Designing a nanobody against ribonuclease H

The target is ribonuclease H from Araneus ventricosus: MNPIFIYYTDGSKTDGRTGCGIALFRGGEEIKTLSIRLNNDSSVFMAEAYAIKIALLEAQSLNDSTIPVHIFTDSMSVLKSLEAVNDRFQIITDIKTISENLNCSFHWIKAHVGTHGNERADILAKEATYKDDVDVFLGTP

The starting binder is a nanobody: QVQLVESGGGLVQAGGSLRLSCAASGSISNIYIMGWYRQAPGKQRELVAAITDKGDIEYADSVKGRFTLSRDNAKNTVYLQMNSLKPEDTAVYYCNVIAGGEYWGQGTQVTVSS

A model of the two together, with the target as the first chain:
Amino acid sequence: MNPIFIYYTDGSKTDGRTGCGIALFRGGEEIKTLSIRLNNDSSVFMAEAYAIKIALLEAQSLNDSTIPVHIFTDSMSVLKSLEAVNDRFQIITDIKTISENLNCSFHWIKAHVGTHGNERADILAKEATYKDDVDVFLGTP
Amino acid sequence: QVQLVESGGGLVQAGGSLRLSCAASGSISNIYIMGWYRQAPGKQRELVAAITDKGDIEYADSVKGRFTLSRDNAKNTVYLQMNSLKPEDTAVYYCNVIAGGEYWGQGTQVTVSS
């Protein structure tokens, strides 16, 4: 039976600084984390979407496209954008395109209610906002 | 809030069988993942088996071929059939549910005597 990959993703903006957090779980254990500082003019929406895009790219690089991947986010706005027929943002189109080649599902989870993986992603996103150097420059939406 | 009610634990001889059940109740939205973890004294909690809302199942290597996980979506209940039990399976077994949040049962003791 194939393993199940669970990603928790989050975006954060602190004092004008924007960051992403990604935590990968397999077999109930945290096996990989990413903390990514974005350019300051990135919105929280873009940070949350970028965290999801990176989770998908990581999933694509780590496993067979048939392995189930579950992506958890507390961003209802990103999830609603993924459901929309017409995309306003290229990053949403990118997520849709990558996901077509994976066995993936997107799930909403409530923020700040003690879900361990979501707390981990939140911490990683906040840590990213404190970095001095920008890791990734996103285009203007 | 979601409440989890676990049942089916107990004492059994090696080679025997037990069936655990976990029923989720309360303010339930979509339940994405249900499963079982276990923790023996002095050890870290480990995944035993998990099943998704799409029916994908993961088992720990130590239980493959002996344990079977199934899910009744109408009852929001997950079952763990544990066959060919070994003393190494002795642990507290915890139900875990991921929905709009993450929820844990109180734990049920499984003891396998030689």

The site covers several strands of the target and their adjoining loops. The binder's CDR1 loop lies against target Ile6, Phe72 and His107, while CDR2 meets the target's N-terminal residues, Pro68, His70 and Ser105. CDR3 reaches target Phe72, Lys110, Thr115 and His116, and the framework rests on target Gly27 and Gly28.

Residues are numbered sequentially along each chain, not by an antibody scheme. All structures and binding effects here are computed, and none comes from an experiment. Each variant is built from and compared with the parent, meaning the best design so far.

1. What happens when Tyr32 to His is combined with Asp56 to Glu? Binder Tyr32 lies against target Phe72 and His107, and binder Asp56 against target Pro68. Predicted binding is much stronger, and this variant becomes the parent. His32 keeps the ring contacts and adds hydrogen bonds to target His107 and the Trp108 backbone. The longer Glu56 touches target Ile4 and Pro68 and hydrogen-bonds to His70. Nearby, binder Glu58 trades its hydrogen bond to the backbone of target Ile4 for one to that of Gly27. The added polar contacts probably help, though this pair does not separate the mutations' shares.

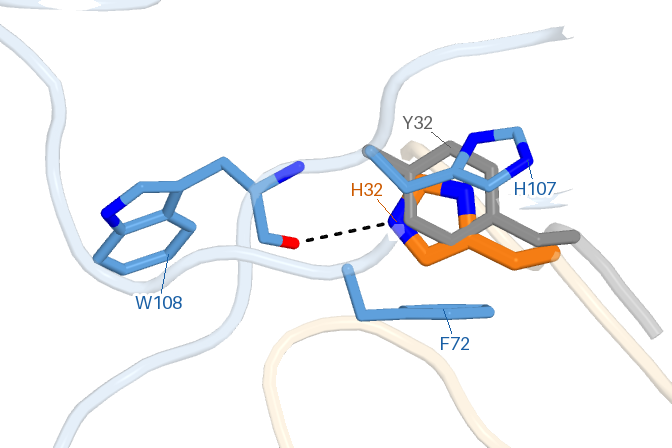
Tyr32 to His beside target Phe72, His107 and Trp108, with the old side chain gray, the new one orange and target residues blue. The close-ups each come from a single predicted structure, whose polar contacts are dashed; only those that persist from model to model count as bonds in the text.

2. How does His32 to Trp fare together with Asp53 to Asn? His32 contacts target Phe72, His107 and Trp108, while Asp53 only grazes target His70 and His107. The variant scores above the parent, so both mutations carry forward. Trp32 gives up the hydrogen bond to His107 but keeps the packing and the bond to the Trp108 backbone, and Asn53 stays peripheral. A broader ring may cover this aromatic patch better, although removing the charge at 53 could also contribute.

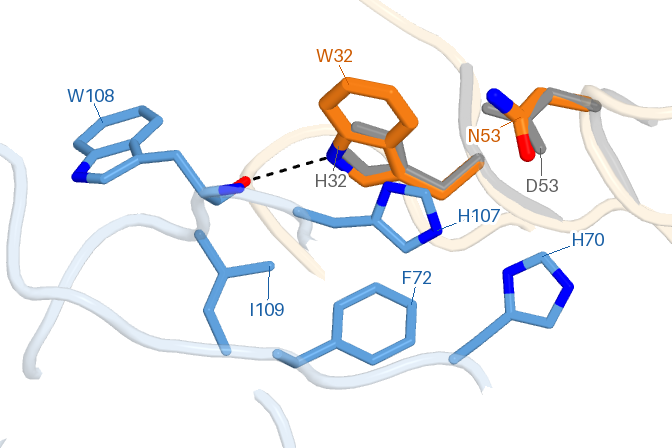
His32 to Trp and Asp53 to Asn, with target His70, Phe72, His107 and Trp108.

3. What does Glu58 to Ile do? In this parent, Glu58 lies along target Met1, Pro3 and Ile4. The mutation is expected to hurt greatly and is dropped. The model cannot place the variant reliably, so its contacts are unknown. Although these neighbors are nonpolar, the position may need glutamate's reach and charged tip, which can accept hydrogen bonds from the target backbone.

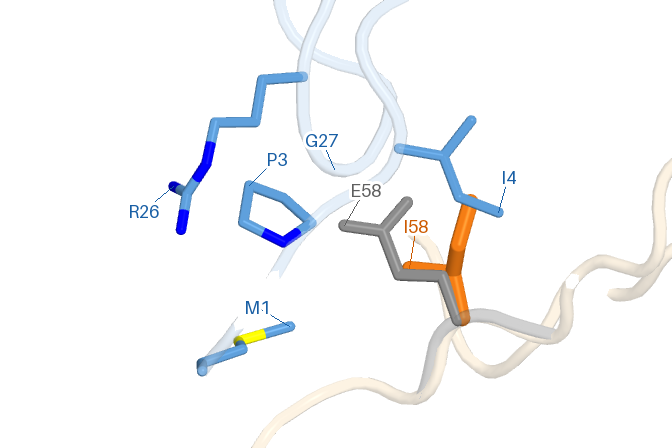
Glu58 to Ile laid onto the parent's pose, near target Met1, Pro3, Ile4 and Gly27.

4. What follows from Gly100 to Pro? Gly100 forms a main-chain hydrogen bond with the backbone of target Lys110. Predicted binding is essentially unchanged, and the parent stays. Pro100 preserves that bond and adds contact with target Trp108. The position apparently does not need glycine's flexibility, but the extra packing brings no evident gain.

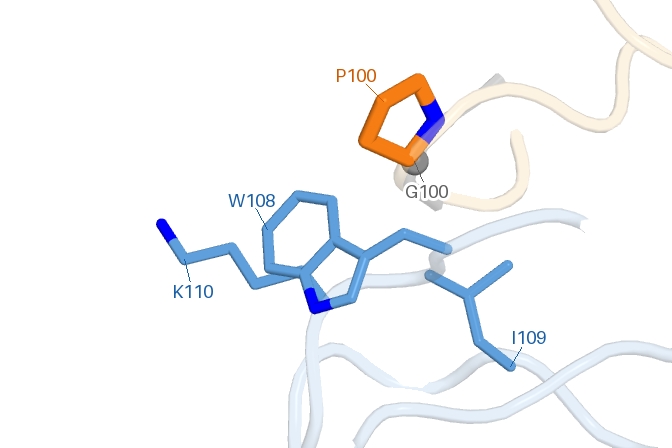
Gly100 to Pro, with target Trp108, Ile109 and Lys110.

5. How do Trp32 to Tyr and Lys54 to Gly compare with the parent? Trp32 sits against target Phe72 and His107 and bonds to the Trp108 backbone, while Lys54 hydrogen-bonds to target Asn103 and Ser105. This variant scores far below the parent and is set aside. Tyr32 retains the packing without the backbone bond, and Gly54 has no lasting contact with the target. Lost hydrogen bonds at either position, or both, are the likely cost.

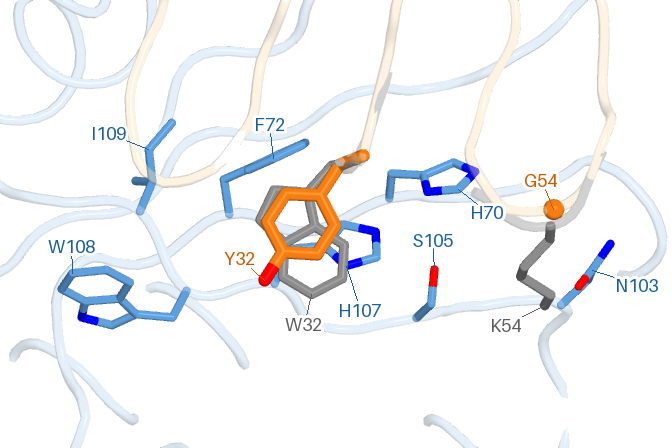
Trp32 to Tyr and Lys54 to Gly, with target Phe72, Asn103, Ser105, His107 and Trp108.

6. What is the effect of Asn53 to Ser with Ile98 to Asn? Asn53 brushes target His70 and His107, and Ile98 rests on target Phe72. By the model, the variant is far less likely to bind, and neither mutation is kept. No dependable arrangement of the complex emerges. A polar amide is plausibly a poor partner for the phenyl ring, but an effect of Ser53 cannot be excluded.

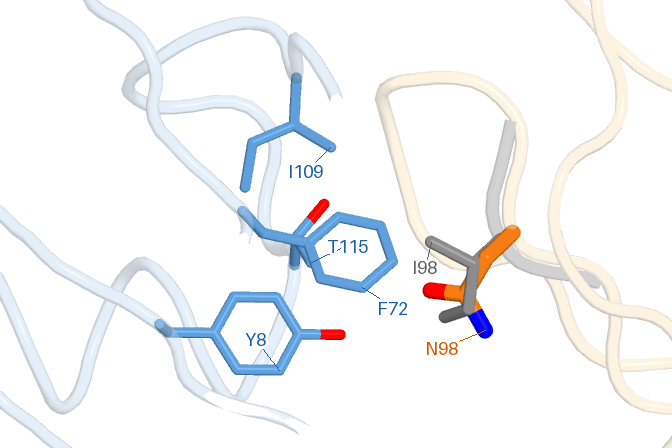
Ile98 to Asn laid onto the parent's pose, near target Tyr8, Phe72, Ile109 and Thr115.

7. How does the design respond to Thr52 to Gln? Thr52 nestles against target Ile4 and His70. Predicted binding is much weaker, so threonine stays. The variant's position on the target is uncertain. One reasonable inference is that the space suits a short, branched side chain and cannot accommodate the longer glutamine.

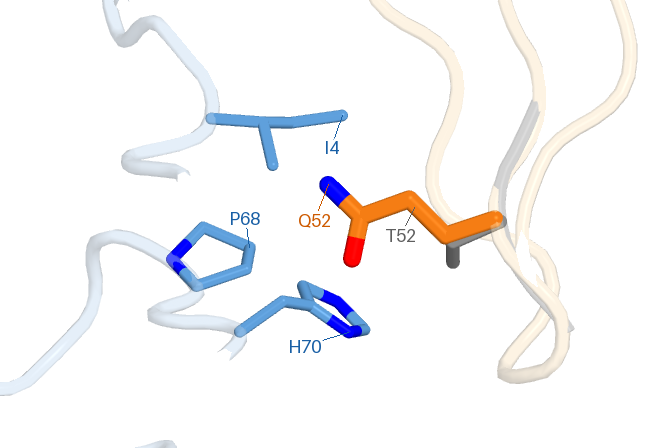
Thr52 to Gln laid onto the parent's pose, near target Ile4, Pro68 and His70.

8. What comes of pairing Glu56 to Leu with Gly101 to Arg? Glu56 touches target Pro68 and hydrogen-bonds to His70, whereas Gly101 hardly meets target Val113 and Thr115. The pair is expected to hurt badly and is discarded. The model finds no trustworthy placement. Leucine's side chain cannot form hydrogen bonds, and arginine brings bulk and charge where there was no side chain, so either could be responsible.

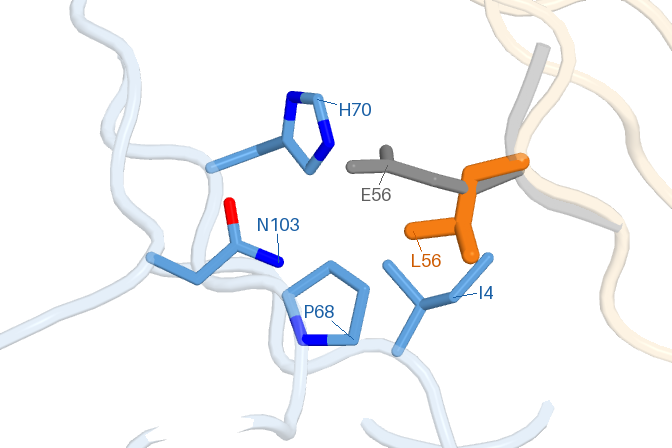
Glu56 to Leu laid onto the parent's pose, near target Ile4, Pro68 and His70.

9. What about Gly101 to Asn alone? Gly101 makes only glancing contact with target Val113 and Thr115. The variant scores below the parent, which is retained. Asn101 now packs against Val113, so the contacts do not explain the decline. Glycine may permit a loop shape that is harder to adopt with a side chain.

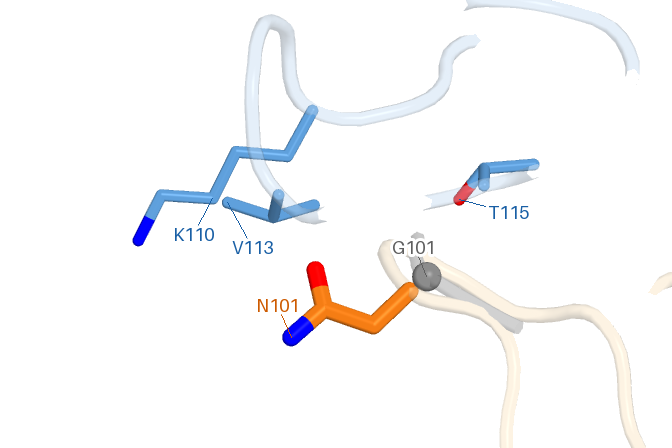
Gly101 to Asn, with target Lys110, Val113 and Thr115.

10. Where do Glu56 to Asp and Gly100 to Ile leave the design? Glu56 contacts target Pro68 and His70, and Gly100 bonds to the backbone of target Lys110. Predicted binding is far weaker, and the parent stands. Asp56 touches target Ile4 and Pro68 but here lacks the His70 hydrogen bond. Ile100 keeps the backbone bond and meets target Trp108, as the harmless proline does. That casts suspicion on the shortened side chain at 56 without clearing isoleucine.

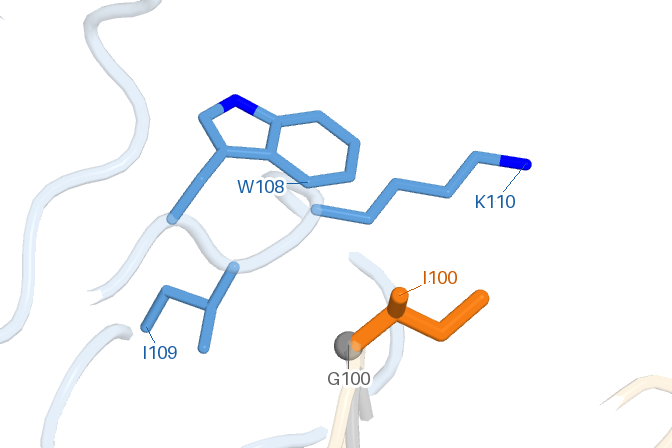
Gly100 to Ile, with target Trp108, Ile109 and Lys110.

11. How does Thr52 to Val work out alongside Glu56 to Ile? Thr52 lies against target Ile4 and His70, and Glu56 bonds to that same histidine while touching Pro68. The model makes this variant much less likely to bind, so it goes no further. Its binding geometry is unresolved. Valine is close to threonine in shape, but both mutations remove polar groups near His70, which may be the trouble.

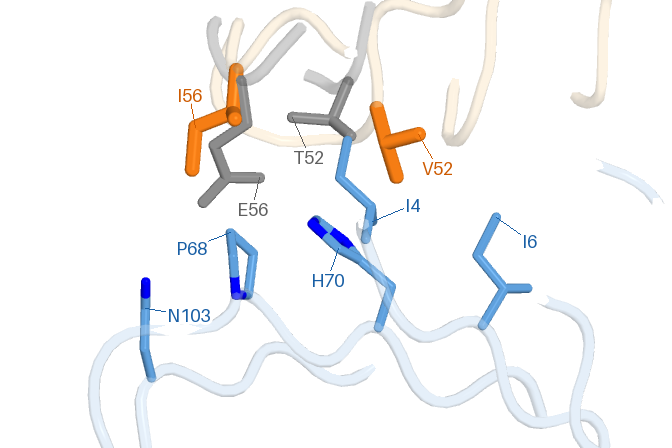
Thr52 to Val and Glu56 to Ile laid onto the parent's pose, near target Ile4, Pro68 and His70.

12. What results from Trp32 to Tyr with Ile98 to Met? Both parent residues touch target Phe72, and Trp32 also meets His107 and bonds to the Trp108 backbone. The combination is expected to hurt and is not adopted. Tyr32 again keeps the packing and loses the bond, while Met98 spreads across target Tyr8, Phe72 and Thr115. Its wider contact may fail to repay the loss at 32, or its flexibility may carry a cost of its own.

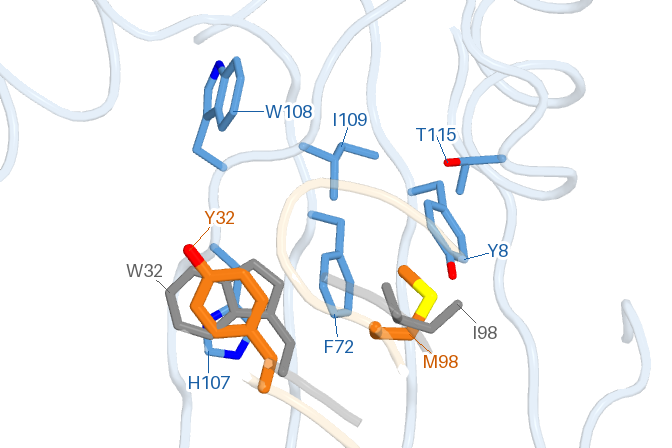
Trp32 to Tyr and Ile98 to Met, with target Tyr8, Phe72, His107, Trp108 and Thr115.

13. What does Glu56 to Asp do by itself? Glu56 rests on target Pro68 and hydrogen-bonds to His70. The variant scores far below the parent, so glutamate remains. Asp56 touches target Ile4 and Pro68 and this time keeps the His70 bond, leaving the drop unexplained by contacts. Glutamate's extra methylene may let it reach the histidine with less strain. This mutation alone could account for variant 10.

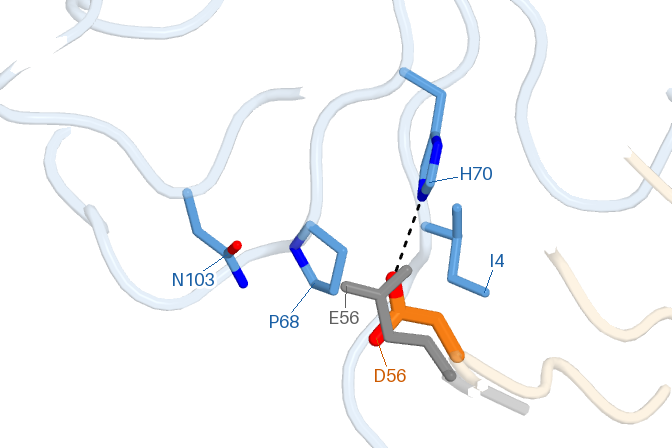
Glu56 to Asp, with target Ile4, Pro68, His70 and Asn103.

14. How do Ile33 to Pro and Asn53 to His affect the design? Ile33 sits against target Ile6 and Phe72, and Asn53 skims target His70 and His107. Predicted binding is much weaker, and both mutations are left behind. The model settles on no reliable complex. Proline could distort the backbone and disturb the hydrophobic packing, though the larger His53 may also interfere.

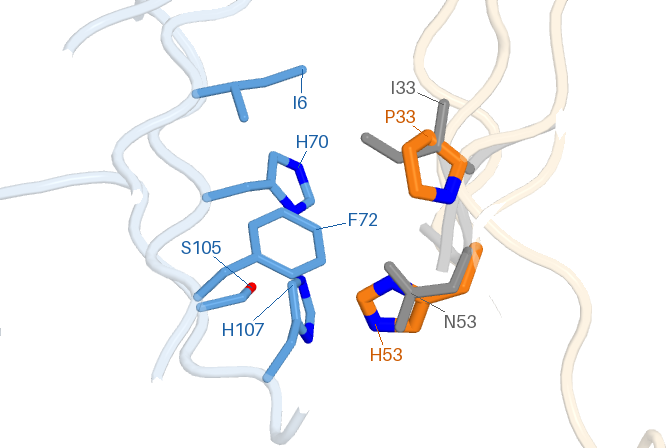
Ile33 to Pro and Asn53 to His laid onto the parent's pose, near target Ile6, His70, Phe72 and His107.

15. What happens with Gly100 to Glu? Gly100 holds target Lys110 through a hydrogen bond between their backbones. The mutation is expected to help, and the variant becomes the parent. Glu100 keeps that bond and adds no steady contact, so the contacts offer no direct explanation. Longer-range attraction between its negative charge and Lys110 is one possibility.

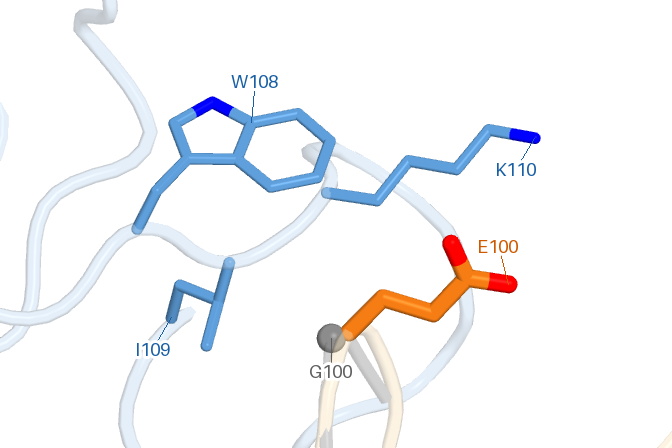
Gly100 to Glu, with target Trp108, Ile109 and Lys110.

16. How does Asn53 to Val fare with Glu58 to Gln? Asn53 lies at the fringe of target His70 and His107, and in this parent Glu58 touches target Ile4 and hydrogen-bonds to the Gly27 backbone. By the model, the variant is far less likely to bind, and the parent is kept. No placement is certain enough to show new contacts. Glutamine has glutamate's length without its charge, so together with variant 3 this suggests that the carboxylate matters, although Val53 may share the blame.

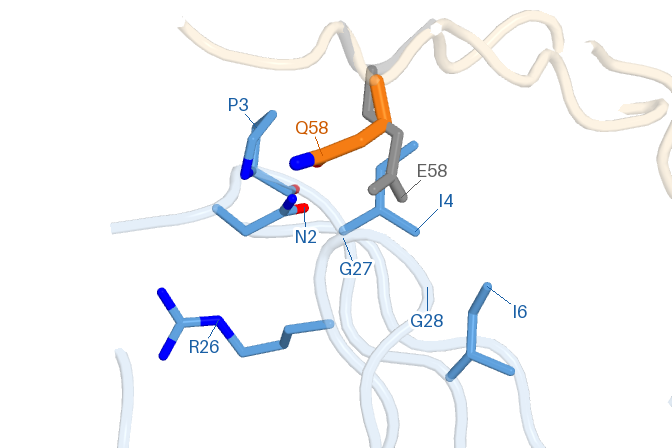
Glu58 to Gln laid onto the parent's pose, near target Pro3, Ile4, Arg26 and Gly27.

The best design overall is variant 15: QVQLVESGGGLVQAGGSLRLSCAASGSISNIWIMGWYRQAPGKQRELVAAITNKGEIEYADSVKGRFTLSRDNAKNTVYLQMNSLKPEDTAVYYCNVIAEGEYWGQGTQVTVSS

Relative to the start, it carries Tyr32 to Trp, Asp53 to Asn, Asp56 to Glu and Gly100 to Glu. Its predicted binding is much stronger, and its interface is modelled with confidence.

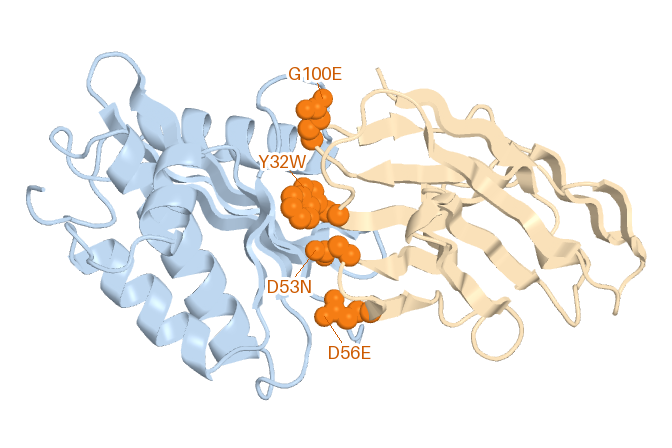
The whole final complex, with the target pale blue, the binder pale orange and the side chains that differ from the start as orange spheres.

The predictions favor a binder that covers target Phe72 with nonpolar side chains and surrounds them with hydrogen bonds. At binder position 32, they favor an aromatic ring that also bonds to the target Trp108 backbone, as tryptophan and histidine do and tyrosine does not. Binder Ile33 and Ile98 complete this patch, though the evidence for all three positions comes from paired mutations.

In CDR2, the clearest predicted preferences are a compact Thr52 against target Ile4 and His70, a full-length Glu56 reaching His70, and Glu58 near target Ile4 and Gly27. Binder Lys54 supplies hydrogen bonds to target Asn103 and Ser105, while the separate value of Asn53 is unknown. CDR3 attaches largely through backbone hydrogen bonds, from position 100 to target Lys110 and from the unmutated Glu102 to target Thr115 and His116. In that loop the model prefers glutamate at 100 and glycine at 101.

The predictions argue against shortening Glu56, putting glutamine at 52 or making 58 hydrophobic. Less directly, they also disfavor removing the charge at 56 or 58, deleting the Lys54 side chain, and placing proline at 33 or a polar residue at 98. Additional contact alone, as with Pro100 or Asn101, is no assurance of stronger predicted binding.